# Side-chain swaps in a minibinder against copper resistance protein B

The starting design was a 65-residue minibinder with three helices, modelled against strands and loops of copper resistance protein B from Campylobacterales. Every structure and binding effect described here was computed, and none was measured.

Target sequence: MKKLLTILLAAGSLMASGAGDPLRATLLMDRLEVQSSDGNPLVWDTSGYIGKDYDKLYFYSEGSRTSDESESENELLYSRAVTPFWDLQAGVEYDRAGSLNRTWGVVALQGLAPYFIDTRARLKIGNGAVGANFDFEYEALITQRLILTPRVEIEAYSKEVPQLHKGGGISSAAVGLRLRYEIRREFAPYIGVTYSNSFGKTASKYGGTEDTAFVGGVRFWF

Starting binder: MSYLERVIAIGLRRYRRYNERFPGRPDPSDEEIFRVARRIVARGYPLAQAAKYLFRYLLFGEYDD

Folding the sequences together gives this model.
């Protein structure tokens, strides 16, 4: 049961004010969507934090669920602003794929790359394997409320990770294009299209997963 | 540099680069920038999103709600 999300939602409603460096907390549901793929998976991508301007405790959860299957990646990281554009993060990640699971130590960079591309790069290390994930997103502002968001995600592993059905090498990639309408800054329905594929030994051993899907969902903050 | 200052630096830099390619907008006053940026930061957005909201304010103004 996901009682942690309820606690984070309550913490995200606290508004701190004060001189200098006040304590803040928030929760972002960046994506909560259904995809047209087989099984019509519910996909989520959540982040939240509590902390001050330079030092924060971050939570991340990303995953998918159908009636038959579920998977998720869940992270708890210390995050430190090391430049005006970048945070360096370190902590732990817990991955689930059905009844299987894997725990990793994590180091990540989150920030704004050249050309103002939102970027997160993470390395995860555990049980003799290294995983890498790269996430890139750009917000094209069509109007005050209408935002077009291309996104690219790439995942790779140093060797096979059977607990997650991942092969060594580049494992998967996804590109997406989402158009959101901000009814409020904190609430925006969206539609979009996404393309994903598996590569290398992930594809050959665990089955190719090329998929093009339409998506519909909501993005919101607390 | 504080979180507020990081938000301003990123958002204002993006706005000024936009104006170099598509001129015709004045720079807003420092007081207006800080007032709006404080409001955005108080909502607790992640840095990238906070900076983009400041950029969107500078480009389009406030929402009509």
């Amino acid at each position: 049961m996901k009682k942690l999300l309820t606690i984070l939602l309550a913490a995200g409603s606290l508004m701190a004010s004060g001189a200098g460096d006040p304590l803040r907390a928030t929760l972002l549901m960046d994506r909560l969507e259904v995809q047209s793929s087989d099984g019509n998976p519910l996909v989520w991508d959540t982040s939240g934090y509590i902390g001050k301007d330079y030092d924060k405790l971050y939570f991340y959860s990303e995953g998918s669920r159908t009636s038959d299957e579920s998977e998720s990646e869940n992270e708890l990281l210390y995050s430190r602003a090391v430049t005006p554009f970048w945070d360096l993060q370190a902590g732990v990640e817990y991955d689930r794929a059905g009844s299987l699971n894997r725990t990793w130590g994590v180091v990540a960079l989150q920030g704004l790359a050249p050309y103002f591309i939102d970027t997160r790069a993470r390395l995860k290390i555990g049980n003799g394997a290294v995983g890498a994930n790269f996430d890139f997103e750009y917000e094209a502002l069509i109007t005050q409320r209408l935002i077009l968001t291309p996104r690219v995600e790439i995942e790779a592993y140093s060797k096979e990770v059977p607990q997650l059905h991942k092969g060594g090498g580049i494992s998967s990639a996804a590109v997406g294009l989402r158009l959101r309408y901000e009814i409020r800054r904190e609430f925006a329905p969206y539609i979009g299209v996404t393309y994903s594929n598996s590569f290398g030994k992930t594809a050959s051993k665990y089955g190719g997963t090329e998929d093009t899907a339409f998506v519909g969902g909501v993005r919101f903050w607390f | 540099m504080s979180y507020l200052e990081r938000v301003i630096a990123i958002g204002l830099r993006r706005y000024r680069r936009y104006n170099e390619r598509f001129p015709g907008r004045p720079d807003p006053s420092d007081e207006e920038i800080f007032r709006v940026a404080r409001r955005i930061v108080a909502r607790g957005y992640p840095l990238a999103q906070a900076a983009k909201y400041l950029f969107r304010y500078l480009l389009f103004g406030e929402y009509d709600d």

The binder's first helix lay against target Phe85, Leu112 and Phe116. The turn after its second helix met target Thr26, Tyr49 and Trp221, and its third helix and tail ran past target Glu139, Leu141, Gln144 and Arg185. Each step altered the best design so far, called the parent.

## Tyr3Met/Phe60Tyr

Introducing Tyr3Met/Phe60Tyr raised the predicted affinity. In the first helix, Met3 kept the tyrosine's backbone hydrogen bond and packing with target Asp53 but no longer touched Lys56. In the third, Tyr60 lay against target Leu141, Thr143 and Gln144, as the phenylalanine had. Binder Ile10 also reached target Phe116 and binder Leu47 reached Phe85, while a few first-helix contacts lapsed. Neither swap could be credited alone, and both were carried forward.

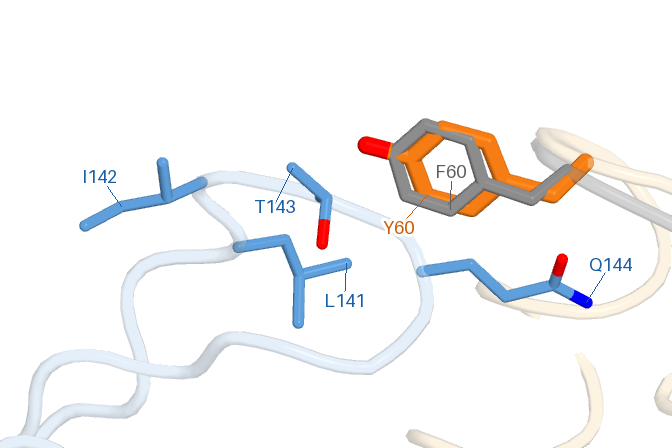
Phe60Tyr beside target Leu141, Thr143 and Gln144, with the old side chain gray, the new one orange and target residues blue. Here and below, any dashes link polar atoms that lie close in one sampled model; a bond that most other predictions lack is treated as absent in the text.

## Val41Ile

Against the parent, Val41Ile was predicted to make a much poorer binder. Val41, in the second helix, had hydrogen-bonded through its backbone to target Arg24, and the variant could not be placed reliably. Isoleucine has the same backbone, so its extra carbon may have disturbed local packing.

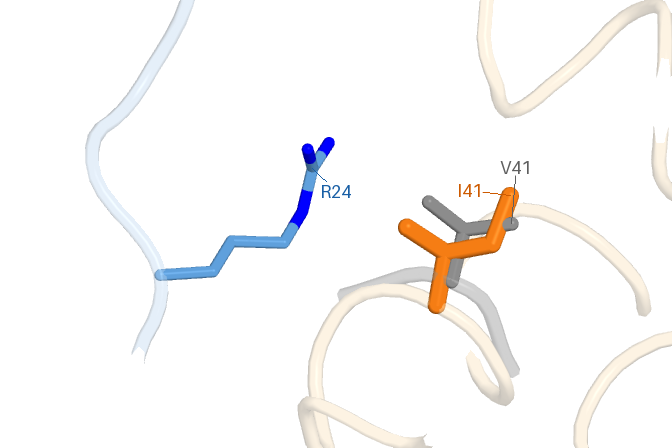
Val41Ile near target Arg24.

## Leu59Ile/Tyr63Trp

The Leu59Ile/Tyr63Trp variant was expected to bind about as tightly as the parent, and was not kept. Leu59, in the third helix, had only grazed target Leu141, and isoleucine made no consistent contact. In the tail, Trp63 stayed against target Arg185 but lost the tyrosine's contacts with Gln144 and Arg145 and its hydrogen bond to Glu182. These were apparently dispensable.

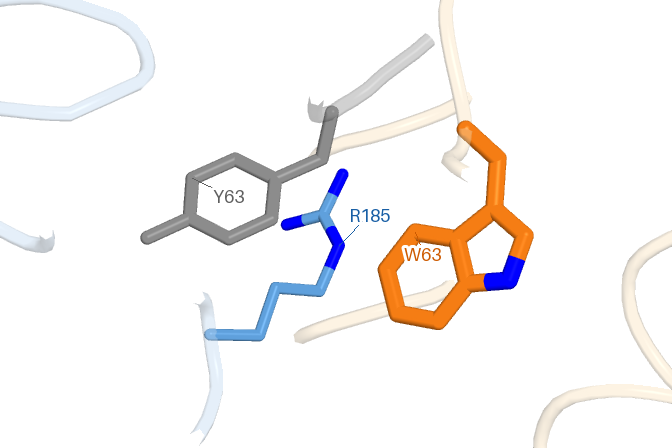
Tyr63Trp beside target Arg185, with the old binder superimposed on the new pose.

## Arg6Lys/Lys52Glu

Introducing Arg6Lys/Lys52Glu sharply lowered the predicted affinity and left no trustworthy pose. Arg6, in the first helix, had formed a salt bridge with target Asp87 and hydrogen bonds to the backbone of Thr83 and Pro84, a network lysine would struggle to reproduce. Lys52, in the third helix, had paired with target Asp118 and Glu139, which would tend to repel glutamate. Either swap could have been responsible.

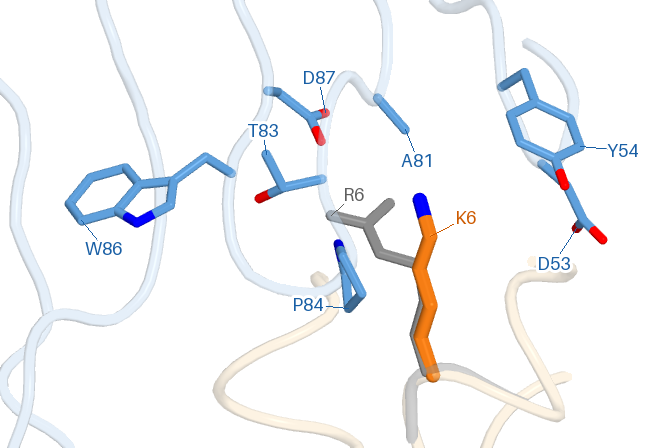
Arg6Lys near target Thr83, Pro84 and Asp87, with the variant superimposed on the parent's pose.

## Ala42Val

Ala42Val was predicted to leave the binder far weaker than the parent. Ala42, in the second helix, had merely brushed target Arg24, yet the variant had no dependable placement. That contact explained little, though valine's branched side chain might have strained the helix or crowded its neighbours.

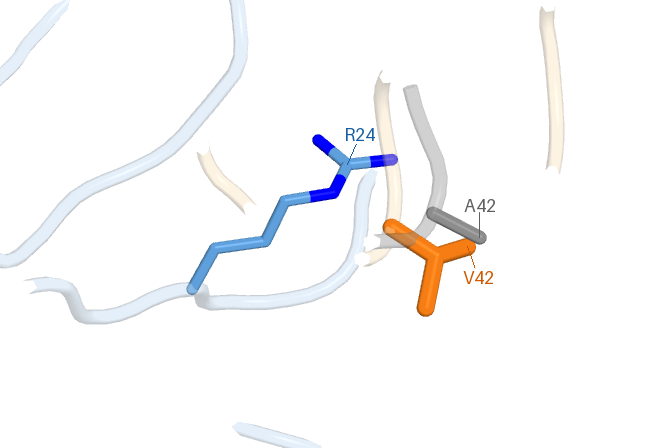
Ala42Val near target Arg24.

## Tyr45Ala/Tyr63Phe

The Tyr45Ala/Tyr63Phe variant roughly matched the parent in computed binding, and the parent stayed. In the turn after the second helix, Ala45 still touched target Trp221 but lost the hydrogen bond to Glu186. Phe63, like tryptophan before it, retained only target Arg185. Neither tyrosine's hydroxyl seemed essential, although paired swaps can mask each other.

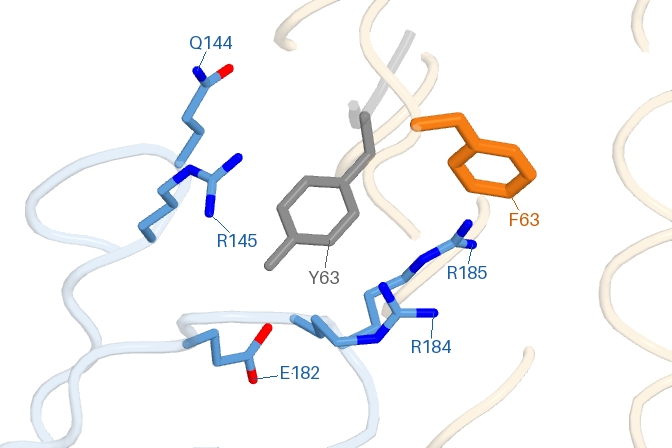
Tyr63Phe among target Gln144, Arg145, Glu182 and Arg185.

## Ile10Met/Pro46Leu

Introducing Ile10Met/Pro46Leu cut the predicted affinity severely, and the binder's position became uncertain. Ile10 had nestled among target Phe85, Leu112 and Phe116, while Pro46, leading into the third helix, had rested against Thr26, Tyr49 and Trp221. Both replacements were hydrophobic but more flexible, so shape or rigidity may have mattered at either site.

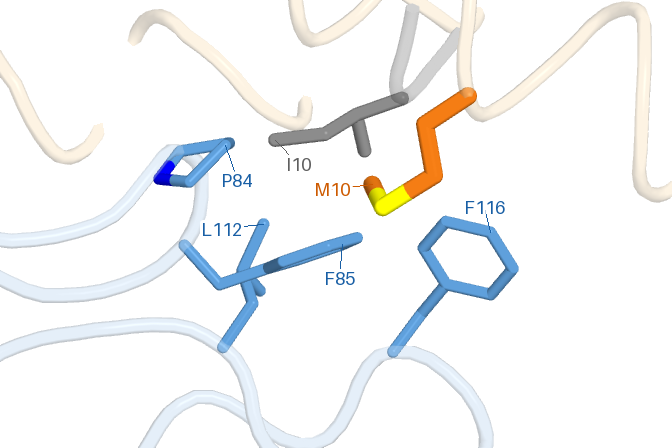
Ile10Met near target Phe85, Leu112 and Phe116, with the variant superimposed on the parent's pose.

## Tyr53Glu

Against the parent, Tyr53Glu was predicted to make a better binder, and it was carried forward. The tyrosine, in the third helix, had leaned on target Arg185. Glutamate formed a salt bridge with that arginine, which presumably outweighed the nearby negative charge of target Glu182. Binder Leu47 also gained contact with target Leu112, while binder Lys52 lost its bridge to Asp118.

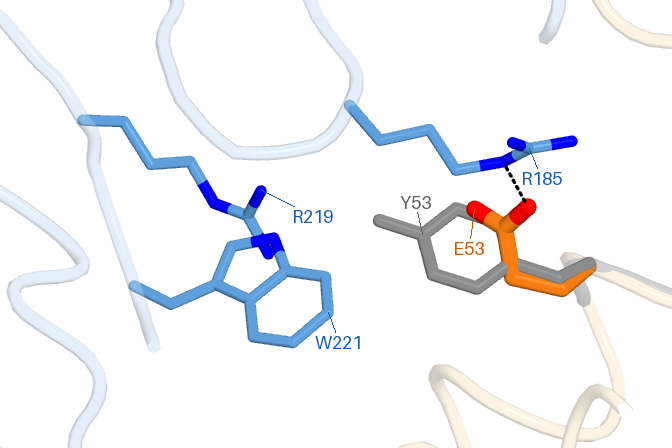
Tyr53Glu with target Arg185, Arg219 and Trp221.

## Arg43Trp/Tyr60Asn

The Arg43Trp/Tyr60Asn variant was expected to bind far less tightly than the parent, and no convincing complex emerged. Arg43, ending the second helix, had sat near the like charge of target Arg185, and tryptophan traded that charge for bulk. Tyr60 had covered target Leu141, Thr143 and Gln144 and hydrogen-bonded to the backbone of Leu141 and Ile142. Asparagine may have been too small for that surface, but its effect was not isolated.

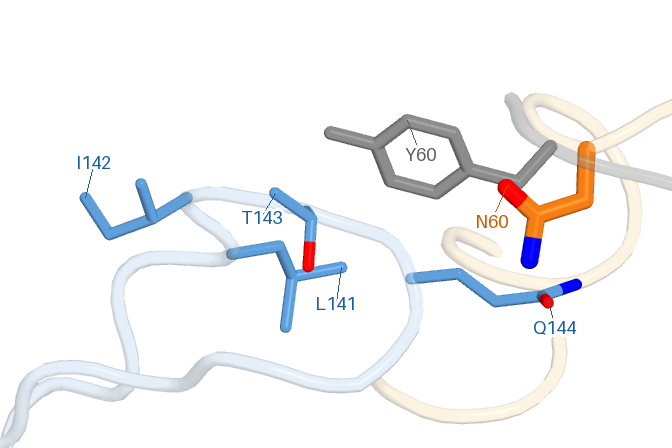
Tyr60Asn near target Leu141, Ile142, Thr143 and Gln144, with the variant superimposed on the parent's pose.

## Gly44Ala

Introducing Gly44Ala greatly lowered the predicted affinity. Alanine kept this turn's backbone hydrogen bond to target Tyr49 and added contact with Arg24. Despite new salt bridges elsewhere, binder Leu47, Ala48 and Lys52 lost their packing against target Leu112, Asp118 and Leu141, respectively. The turn may have needed glycine's conformational freedom to seat the third helix.

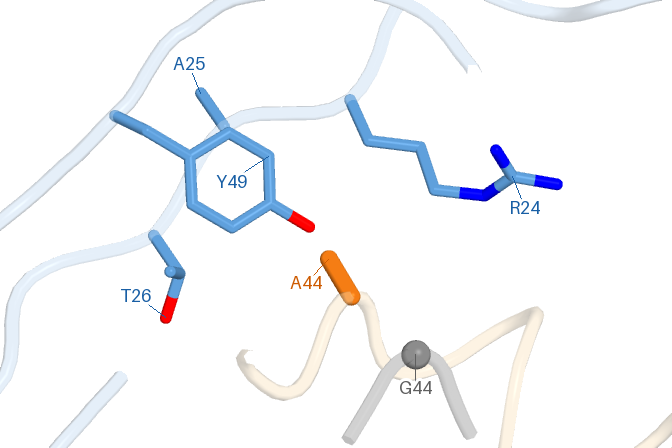
Gly44Ala near target Arg24, Thr26 and Tyr49.

## Glu53Gln

Glu53Gln was predicted to leave the binder much weaker than the parent. Glutamine reduced the salt bridge with target Arg185 to a hydrogen bond, and the same third-helix packing lapsed as with Gly44Ala. Since glutamate outperformed both tyrosine and its own neutral counterpart, its charge was probably what counted.

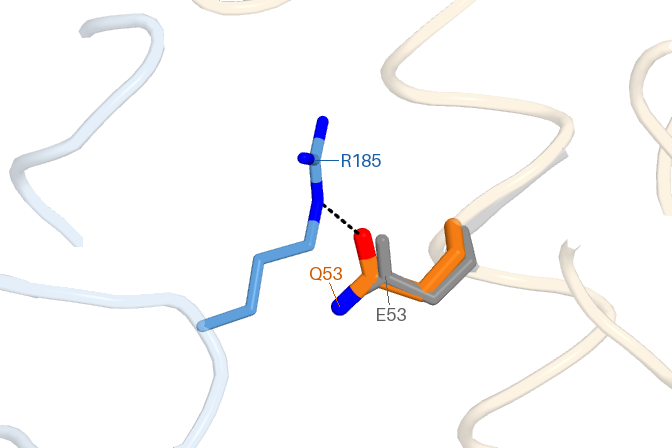
Glu53Gln beside target Arg185.

## Arg6Tyr

The Arg6Tyr variant fell far below the parent in computed binding and lacked a reliable pose. Tyrosine could neither replace the salt bridge to target Asp87 nor readily bond to the backbone of both Thr83 and Pro84. This swap came alone, so it gave direct evidence for the value of arginine here.

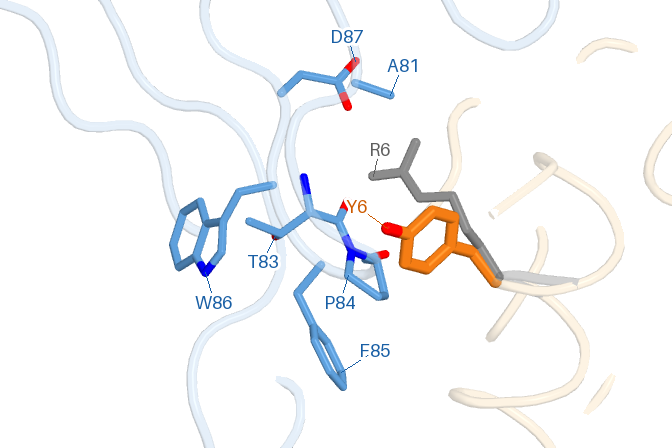
Arg6Tyr near target Thr83, Pro84 and Asp87, with the variant superimposed on the parent's pose.

## Arg56Glu

Introducing Arg56Glu caused a large drop in predicted affinity. This third-helix position still touched target Leu141 and Gln144, but lost its hydrogen bond to the Gln144 backbone, and its salt bridge with Glu182 became a meeting of like charges. Binder Lys52 also lost its bridge to target Glu139. An acid that suited position 53 probably faced the wrong partner one helical turn later.

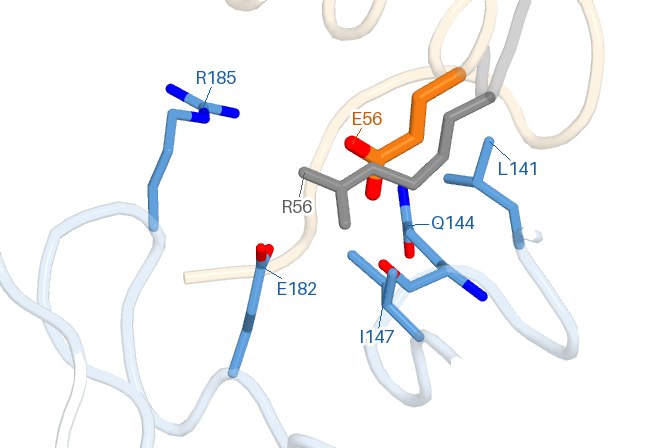
Arg56Glu among target Leu141, Gln144, Glu182 and Arg185.

## Lys52Phe

Against the parent, Lys52Phe was predicted to make a better binder, and it was kept. Lysine had formed a salt bridge with target Glu139, but lay close to the positive Arg180 and Arg219. Phenylalanine gave up the bridge, stayed against Glu139 and Leu141, and reached Ile147. Added hydrophobic packing and relief of repulsion plausibly outweighed the lost ion pair.

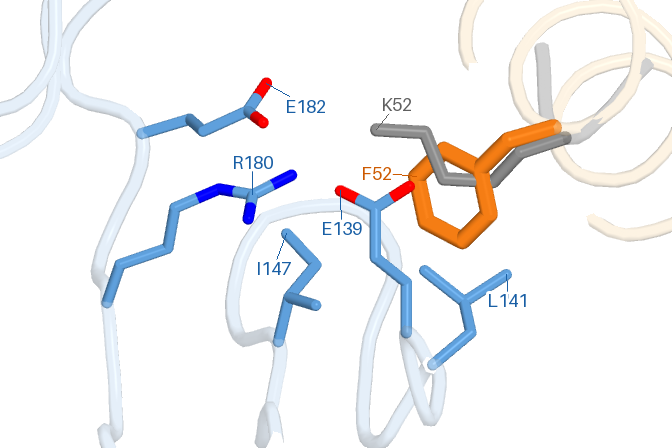
Lys52Phe among target Glu139, Leu141, Ile147 and Arg180.

## Met3Phe

The Met3Phe variant was expected to bind much less tightly than the parent. Phenylalanine still touched target Asp53 but lost the backbone hydrogen bond, and binder Val41 lost its own to target Arg24. The ring may have shifted the binder, although the starting tyrosine had kept both bonds, so aromatic bulk was not a full explanation.

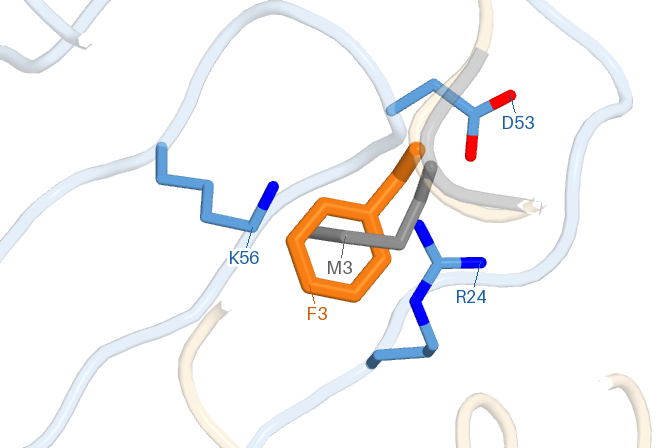
Met3Phe with target Arg24, Asp53 and Lys56.

## Arg13Leu

Introducing Arg13Leu left the predicted affinity about the same, and the parent was retained. Both side chains rested on target Phe116 from the first helix, suggesting that nonpolar contact was enough and the charge added little.

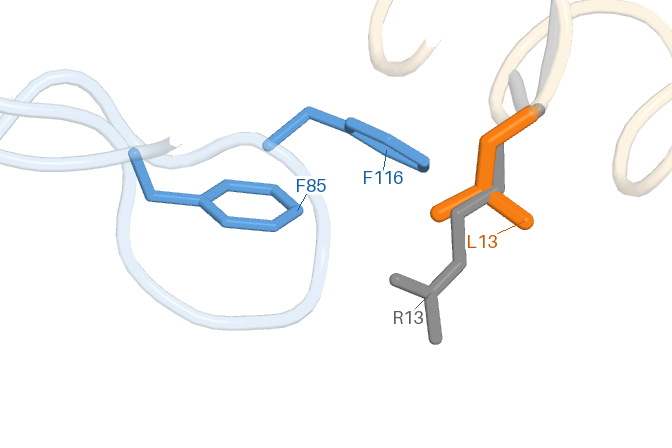
Arg13Leu near target Phe85 and Phe116.

## Tyr3Met/Lys52Phe/Tyr53Glu/Phe60Tyr

The best design carried these four swaps. It was predicted to bind far better than the starting design, with a confidently modelled interface.

Final binder: MSMLERVIAIGLRRYRRYNERFPGRPDPSDEEIFRVARRIVARGYPLAQAAFELFRYLLYGEYDD

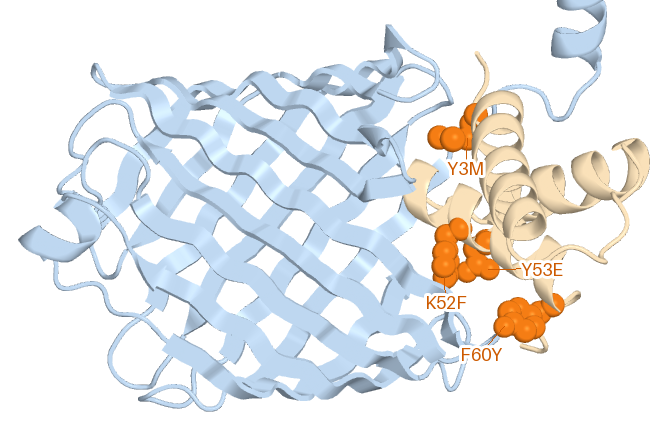
The final complex, with the target pale blue, the binder pale orange and the side chains changed from the start as orange spheres.

The predictions favored hydrophobic packing flanked by well-placed charges. On the binder's third helix, that meant phenylalanine at 52 against target Leu141 and Ile147, glutamate at 53 facing Arg185, and arginine at 56 facing Glu182. On the first helix, they favored arginine at 6 for target Asp87 and the nearby backbone, and methionine over phenylalanine at 3. Binder Ile10 against target Phe85, Leu112 and Phe116, Pro46 at the turn and a ring at 60 over Leu141 also looked worth keeping, though all were varied only in pairs.

Binder positions 13, 45, 59 and 63 appeared tolerant of the swaps tried. The predictions argued against enlarging binder Val41, Ala42 or Gly44, neutralizing Glu53, or reversing the charge of Arg56.